A tryptophan on a β-strand lay at the heart of the site on this target, a DUF3293 domain-containing protein from an unclassified Thioalkalivibrio. The binder was a nanobody. All structures and binding effects described here were computed, and experiments might show something different.

Target sequence: MLLRIGQRDPRLEAAVQAQGVKQASLLTAWNPRSDPLPEPENRARQARLERELAQAGWRCWPTVHRDPAGRWADEPGCCVLGMGAAELDTWMVGFDQNAAVVIEPPGTPRLVWHPALRSAG

Starting nanobody: QVQLVESGGGVVQAGGSLRLSCAASGSTSRISIMAWYRQAPGNVRRLVAAIDVRSDLTNYEDSVRGRFTISRDNAENTVSLQMNSLKPEDTAIYYCNVLTSSSPNPNTGQSWGQGTQVTVSS

Numbering is sequential along each chain, not by an antibody scheme. Initially, the binder's I33, L47 and A50 surrounded that tryptophan, target W113. CDR2 reached the target's I5, L111, R71 and W72, while CDR3 met its R33, and framework residues lay against its L117 and A120. Each trial modified the best design so far, and changes were carried forward only where stated.

## Trial 1: R54H+S101E

With R54H+S101E, the nanobody was predicted to bind far worse. Binder R54 had rested on target W72, its backbone hydrogen-bonded to target R71, while binder S101 grazed the target's R33, S34 and D35. The variant could not be placed reliably. Glutamate near the acidic D35 may have been unfavorable, but neither change was tested alone.

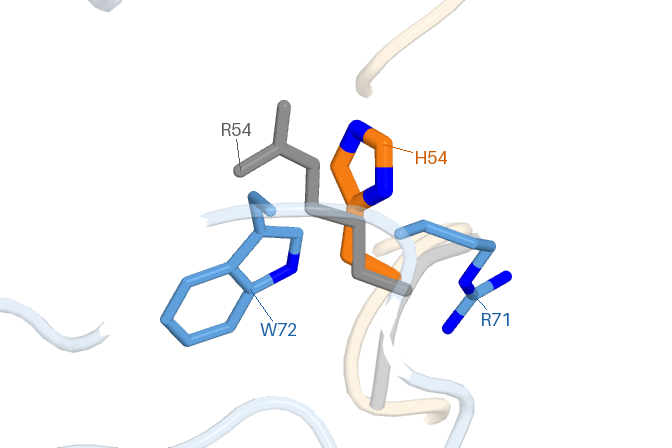
R54H laid onto the earlier pose, with the old side chain gray, the new one orange, and target R71 and W72 blue. Each close-up shows one of several predicted models, with close polar atoms joined by dashes; the text goes by what most predictions agree on, which may be fewer bonds.

## Trial 2: T58F+N59D

T58F+N59D was predicted to bind better and became the best design so far. Binder D59 still touched target L111 but lacked the asparagine's hydrogen bond to its backbone. Binder T58 had skimmed L111, whereas F58 found no lasting partner, and binder V44 left target G121. These contacts did not explain the gain.

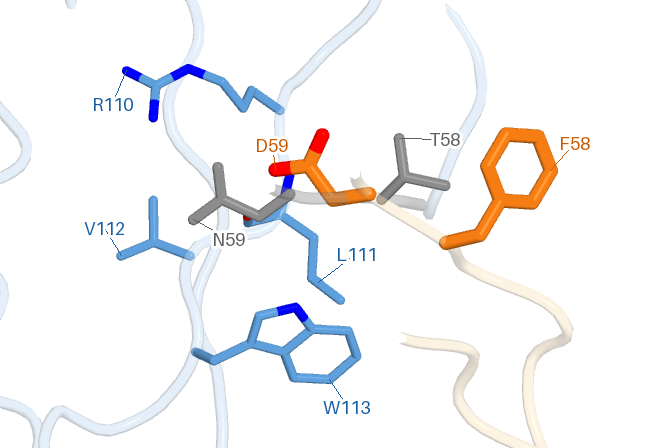
T58F+N59D beside target R110, L111, V112 and W113.

## Trial 3: V53S+D59K

The V53S+D59K variant was predicted to bind far worse. Binder V53 had bonded to target R71 through its backbone, and binder D59 had leaned on target L111. No dependable pose emerged. Serine could in principle keep a backbone bond, so the charge reversal or an altered CDR2 shape were plausible causes.

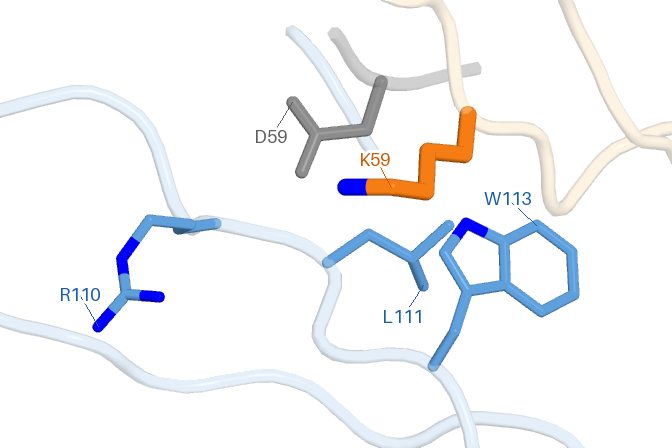
D59K near target R110, L111 and W113.

## Trial 4: R54Q+S101Y

R54Q+S101Y was predicted to bind worse. Binder Q54 lay against target S34, as the arginine had, and binder Y101 pressed on target R33, which serine had only brushed. The contacts offered no clear explanation, though losing a positive charge or adding bulk may have carried a cost.

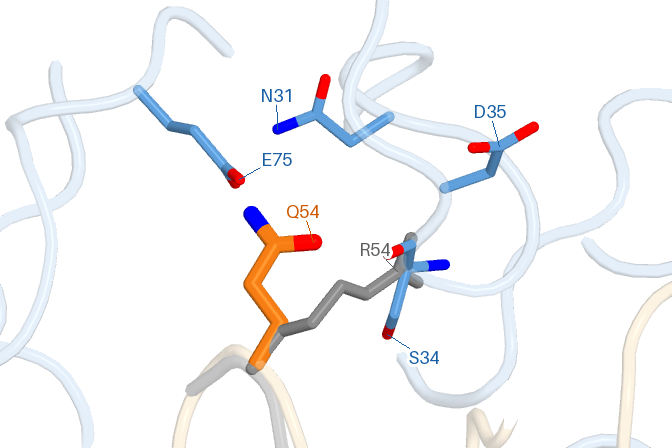
R54Q with target N31, S34, D35 and E75, the old binder laid onto the new pose.

## Trial 5: A50S+S101A

After A50S+S101A, the design was predicted to bind far worse, and its placement became uncertain. Binder A50 had sat against target W113, while binder S101 only skirted target R33 and D35. Putting a hydroxyl into a nonpolar contact seemed the likelier problem, although the pair left that unproven.

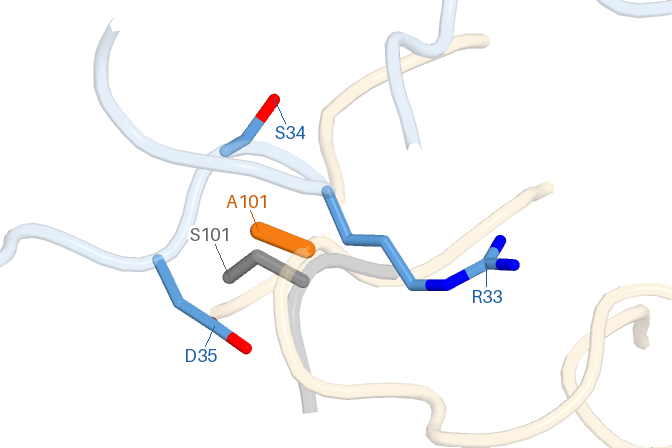
S101A laid onto the earlier pose, near target R33, S34 and D35.

## Trial 6: D56I+L57V+D59S

The triple change D56I+L57V+D59S was predicted to bind far worse. Binder D56 had formed a salt bridge with target R71, binder L57 had covered target I5 and L111, and binder D59 also met L111. No trustworthy pose remained. Removing the charge pair while shortening the leucine may have stripped too much support from CDR2.

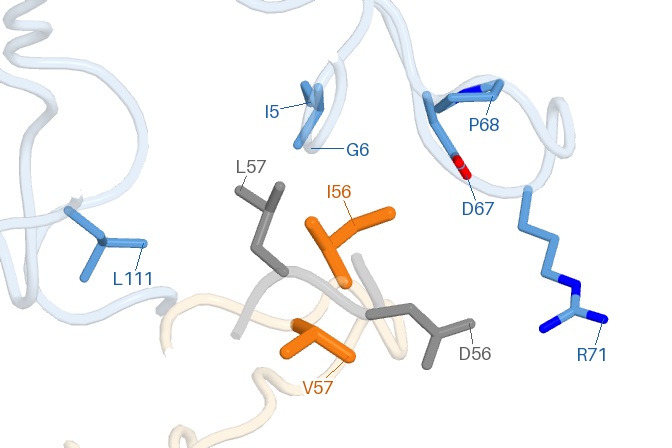
D56I+L57V among target I5, D67, R71 and L111.

## Trial 7: R54L+D59Y

R54L+D59Y was predicted to bind worse. Binder R54 had contacted target S34, and binder D59 target L111. Both charged side chains gave way to more hydrophobic ones, but without a reliable pose the loss could not be traced to either.

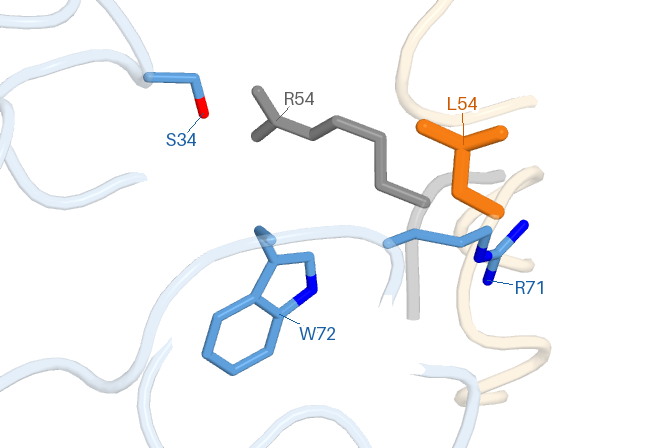
R54L laid onto the earlier pose, beside target S34, R71 and W72.

## Trial 8: V53F+D59V+P106V

Carrying V53F+D59V+P106V, the nanobody was predicted to bind worse, and it shifted on the target. Binder F53 kept the backbone bond to target R71, position 59 moved from target L111 to W113, and position 106 stayed marginal. New bonds appeared, including a salt bridge from binder R54 to target E75. However, binder I33 and S55 lost target L117 and W72 respectively, which may have outweighed them.

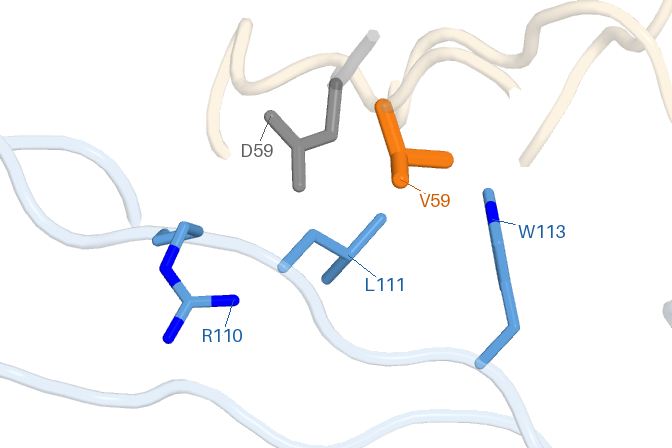
D59V with target R110, L111 and W113.

## Trial 9: D52N+P104K+P106A

D52N+P104K+P106A was predicted to bind far worse and gave no convincing pose. Binder P104 had made a backbone hydrogen bond to target R33, while binder D52 and P106 lightly touched target W113 and R33 respectively. Replacing both prolines may have loosened CDR3, and lysine may have been repelled by R33. A cost from D52N was also possible.

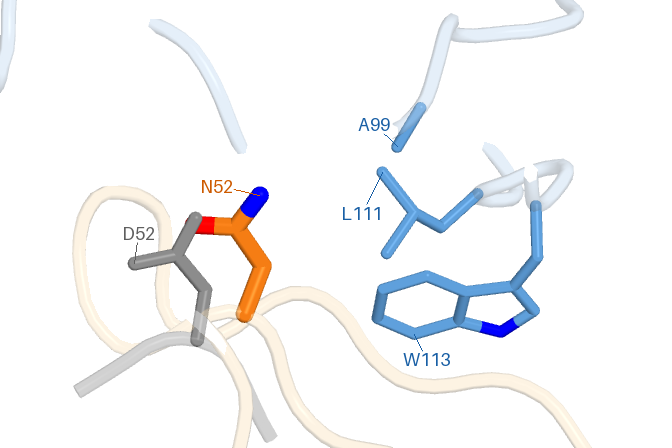
D52N near target A99, L111 and W113.

## Trial 10: D56E+L57S

The pair D56E+L57S was predicted to bind worse. Binder E56 kept the negative charge but lost the salt bridge to target R71, a reminder that similar chemistry need not preserve geometry. Binder S57 still reached target L111 but no longer I5, and binder S55 came away from target W72.

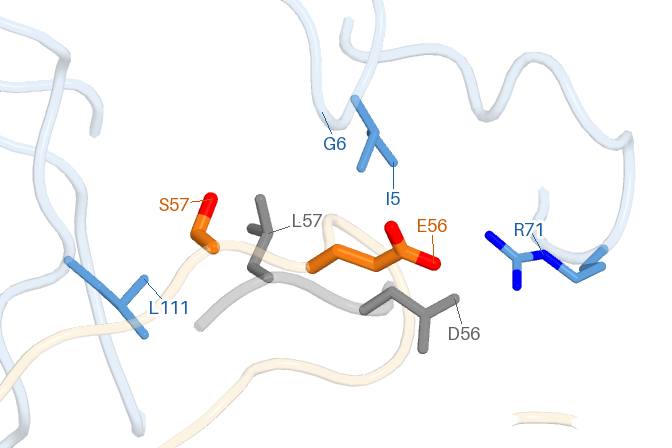
D56E+L57S beside target I5, G6, R71 and L111.

## Trial 11: L57R+S101V

L57R+S101V was predicted to bind about as well as the best design so far and was not kept. Binder R57 exchanged leucine's contacts with target I5 and L111 for a hydrogen bond to target H65 and a salt bridge with target E75. Binder V101 sat more firmly on target R33 and D35 than serine had. Elsewhere, the framework gained backbone bonds while binder I33 lost target L117, so gains and losses may have cancelled.

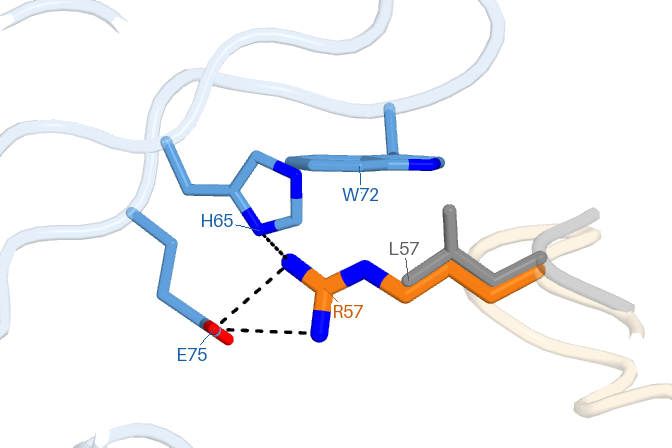
L57R with target H65, W72 and E75, the old binder laid onto the new pose.

## Trial 12: D56Q+N105Y

With D56Q+N105Y, the design was predicted to bind better, and both changes were carried forward. Binder N105 had hardly reached target R33, whereas tyrosine nestled against the target's R33, D96, H114 and A116 and hydrogen-bonded to its N98. Binder Q56 retained target R71 through a hydrogen bond instead of a salt bridge. The ring's broad contact was a likely source of the gain, though it was not isolated.

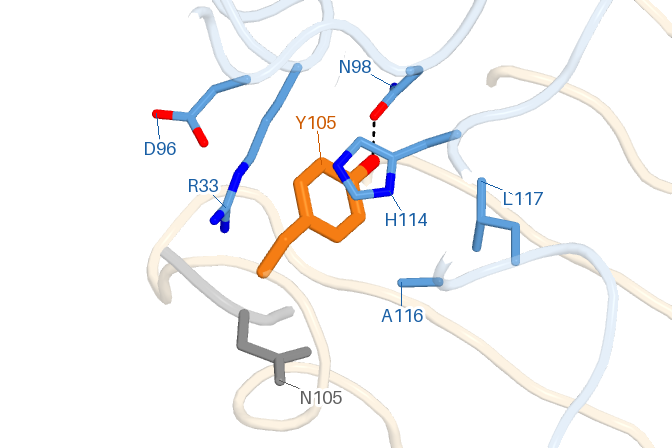
N105Y with target R33, D96, N98, H114 and A116, the old binder laid onto the new pose.

## Trial 13: S55P+S102G+Y105F

S55P+S102G+Y105F was predicted to bind better, making it the best design so far. Binder P55 settled against target R71 and W72, which serine had merely grazed, and may have stiffened the turn. Nearby, binder V53 gained target W72, and binder R54 bonded to the backbone of target W30. Binder F105 kept target R33, H114 and A116 but gave up D96 and N98, suggesting that the hydroxyl was dispensable here. Binder position 102 remained peripheral.

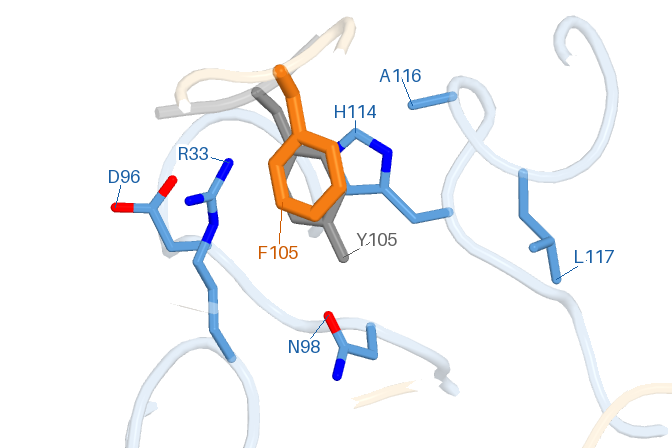
Y105F among target R33, D96, N98, H114 and A116.

## Trial 14: S101E+S103P

The S101E+S103P variant was predicted to bind far worse and had no well-defined pose. Both binder serines had bonded to target R33 through their backbones, and S101 also lay on target D35. Proline may have distorted this stretch, while glutamate, as in trial 1, risked repulsion from D35.

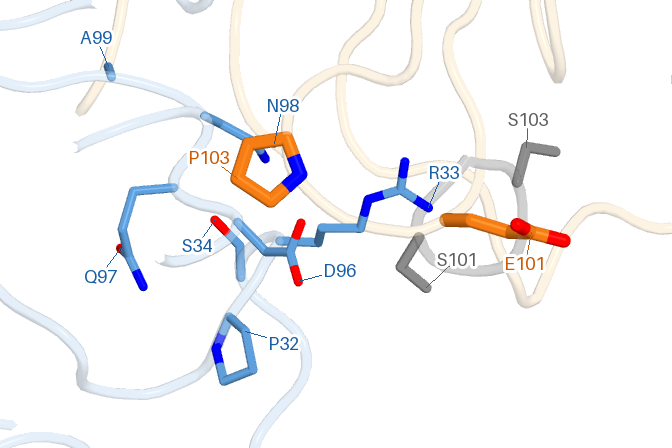
S101E+S103P laid onto the earlier pose, near target R33, S34, D96 and N98.

## Trial 15: D52N+P55V+F105D

Together, D52N+P55V+F105D gave a design that was predicted to bind far worse. Binder D52 had by now been hydrogen-bonding to target S34 and N98, with binder P55 on target R71 and W72, and binder F105 on target R33, H114 and A116. No credible pose resulted. Replacing the ring with a small acid near target D96 was one plausible cause among several.

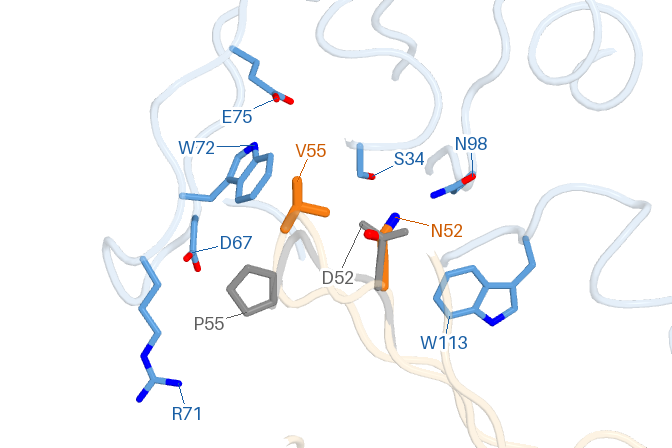
D52N+P55V laid onto the earlier pose, with target S34, R71, W72 and N98.

## Trial 16: D52L+S103T

D52L+S103T was predicted to bind far worse. Binder T103 preserved the backbone bond to target R33, but binder L52 traded aspartate's bonds to target S34 and N98 for contact with W113. The bonds from binder S32 to target N98 and from binder R54 to target W30 also vanished. New hydrophobic contacts, including those with target I5, apparently could not replace this polar network.

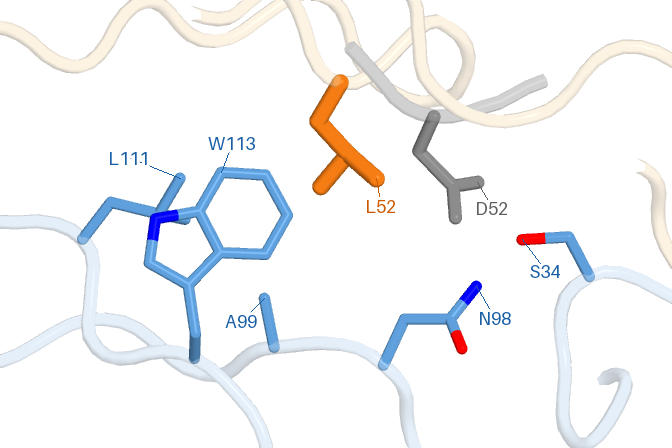
D52L beside target S34, N98, L111 and W113.

## Trial 17: D59N+P104R+F105N

With D59N+P104R+F105N, the nanobody was predicted to bind far worse. Binder N59 kept target W113 but lost L111, and neither R104 nor N105 held on to the target. Binder P104 had been marginal, so losing the F105 ring from target R33, H114 and A116 probably mattered more. Binder Y37 and R54 also lost hydrogen bonds to the target backbone.

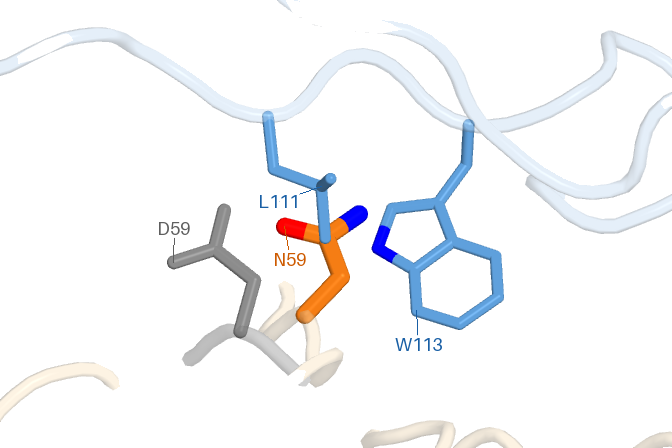
D59N next to target L111 and W113.

## The overall best design

The design from trial 13 was best overall and was predicted to bind far better than the start. It carried S55P+D56Q+T58F+N59D+S102G+N105F.

Final sequence: QVQLVESGGGVVQAGGSLRLSCAASGSTSRISIMAWYRQAPGNVRRLVAAIDVRPQLFDYEDSVRGRFTISRDNAENTVSLQMNSLKPEDTAIYYCNVLTSGSPFPNTGQSWGQGTQVTVSS

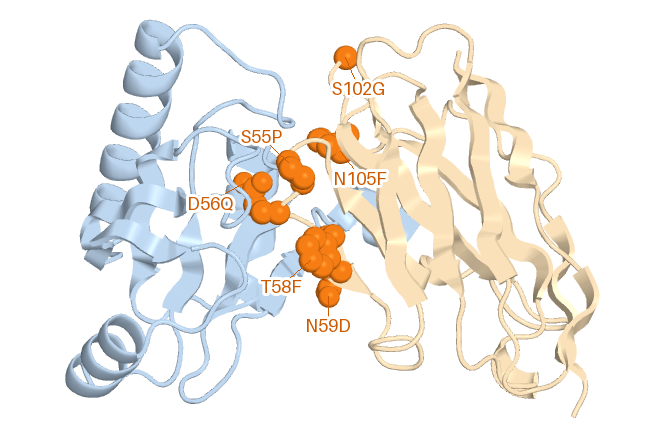
The whole final complex, with the target pale blue, the binder pale orange, and side chains that differ from the start as orange spheres.

## What this target wanted

The predictions favored nonpolar binder side chains around target W113 and L117, supplied by I33, L47, A50 and L99, with binder Y37 bonding to the L117 backbone. They also favored an aromatic ring at binder position 105, against target R33, H114 and A116.

In CDR2, the preferred combination was aspartate at 52 for target S34 and N98, arginine at 54 for target E75 and the W30 and N31 backbone, and proline at 55 against target R71 and W72. Binder Q56, F58 and D59 arrived in favorable pairs, with their individual roles unresolved. Position 57 accommodated leucine or, alongside S101V, arginine.

Since changes always came in groups, the warnings were inferences. The predictions argued against replacing binder D52, R54 or D59, adding polarity at 50, placing glutamate at 101, swapping the ring at 105 for a small polar side chain, or disturbing the CDR3 backbone that held target R33.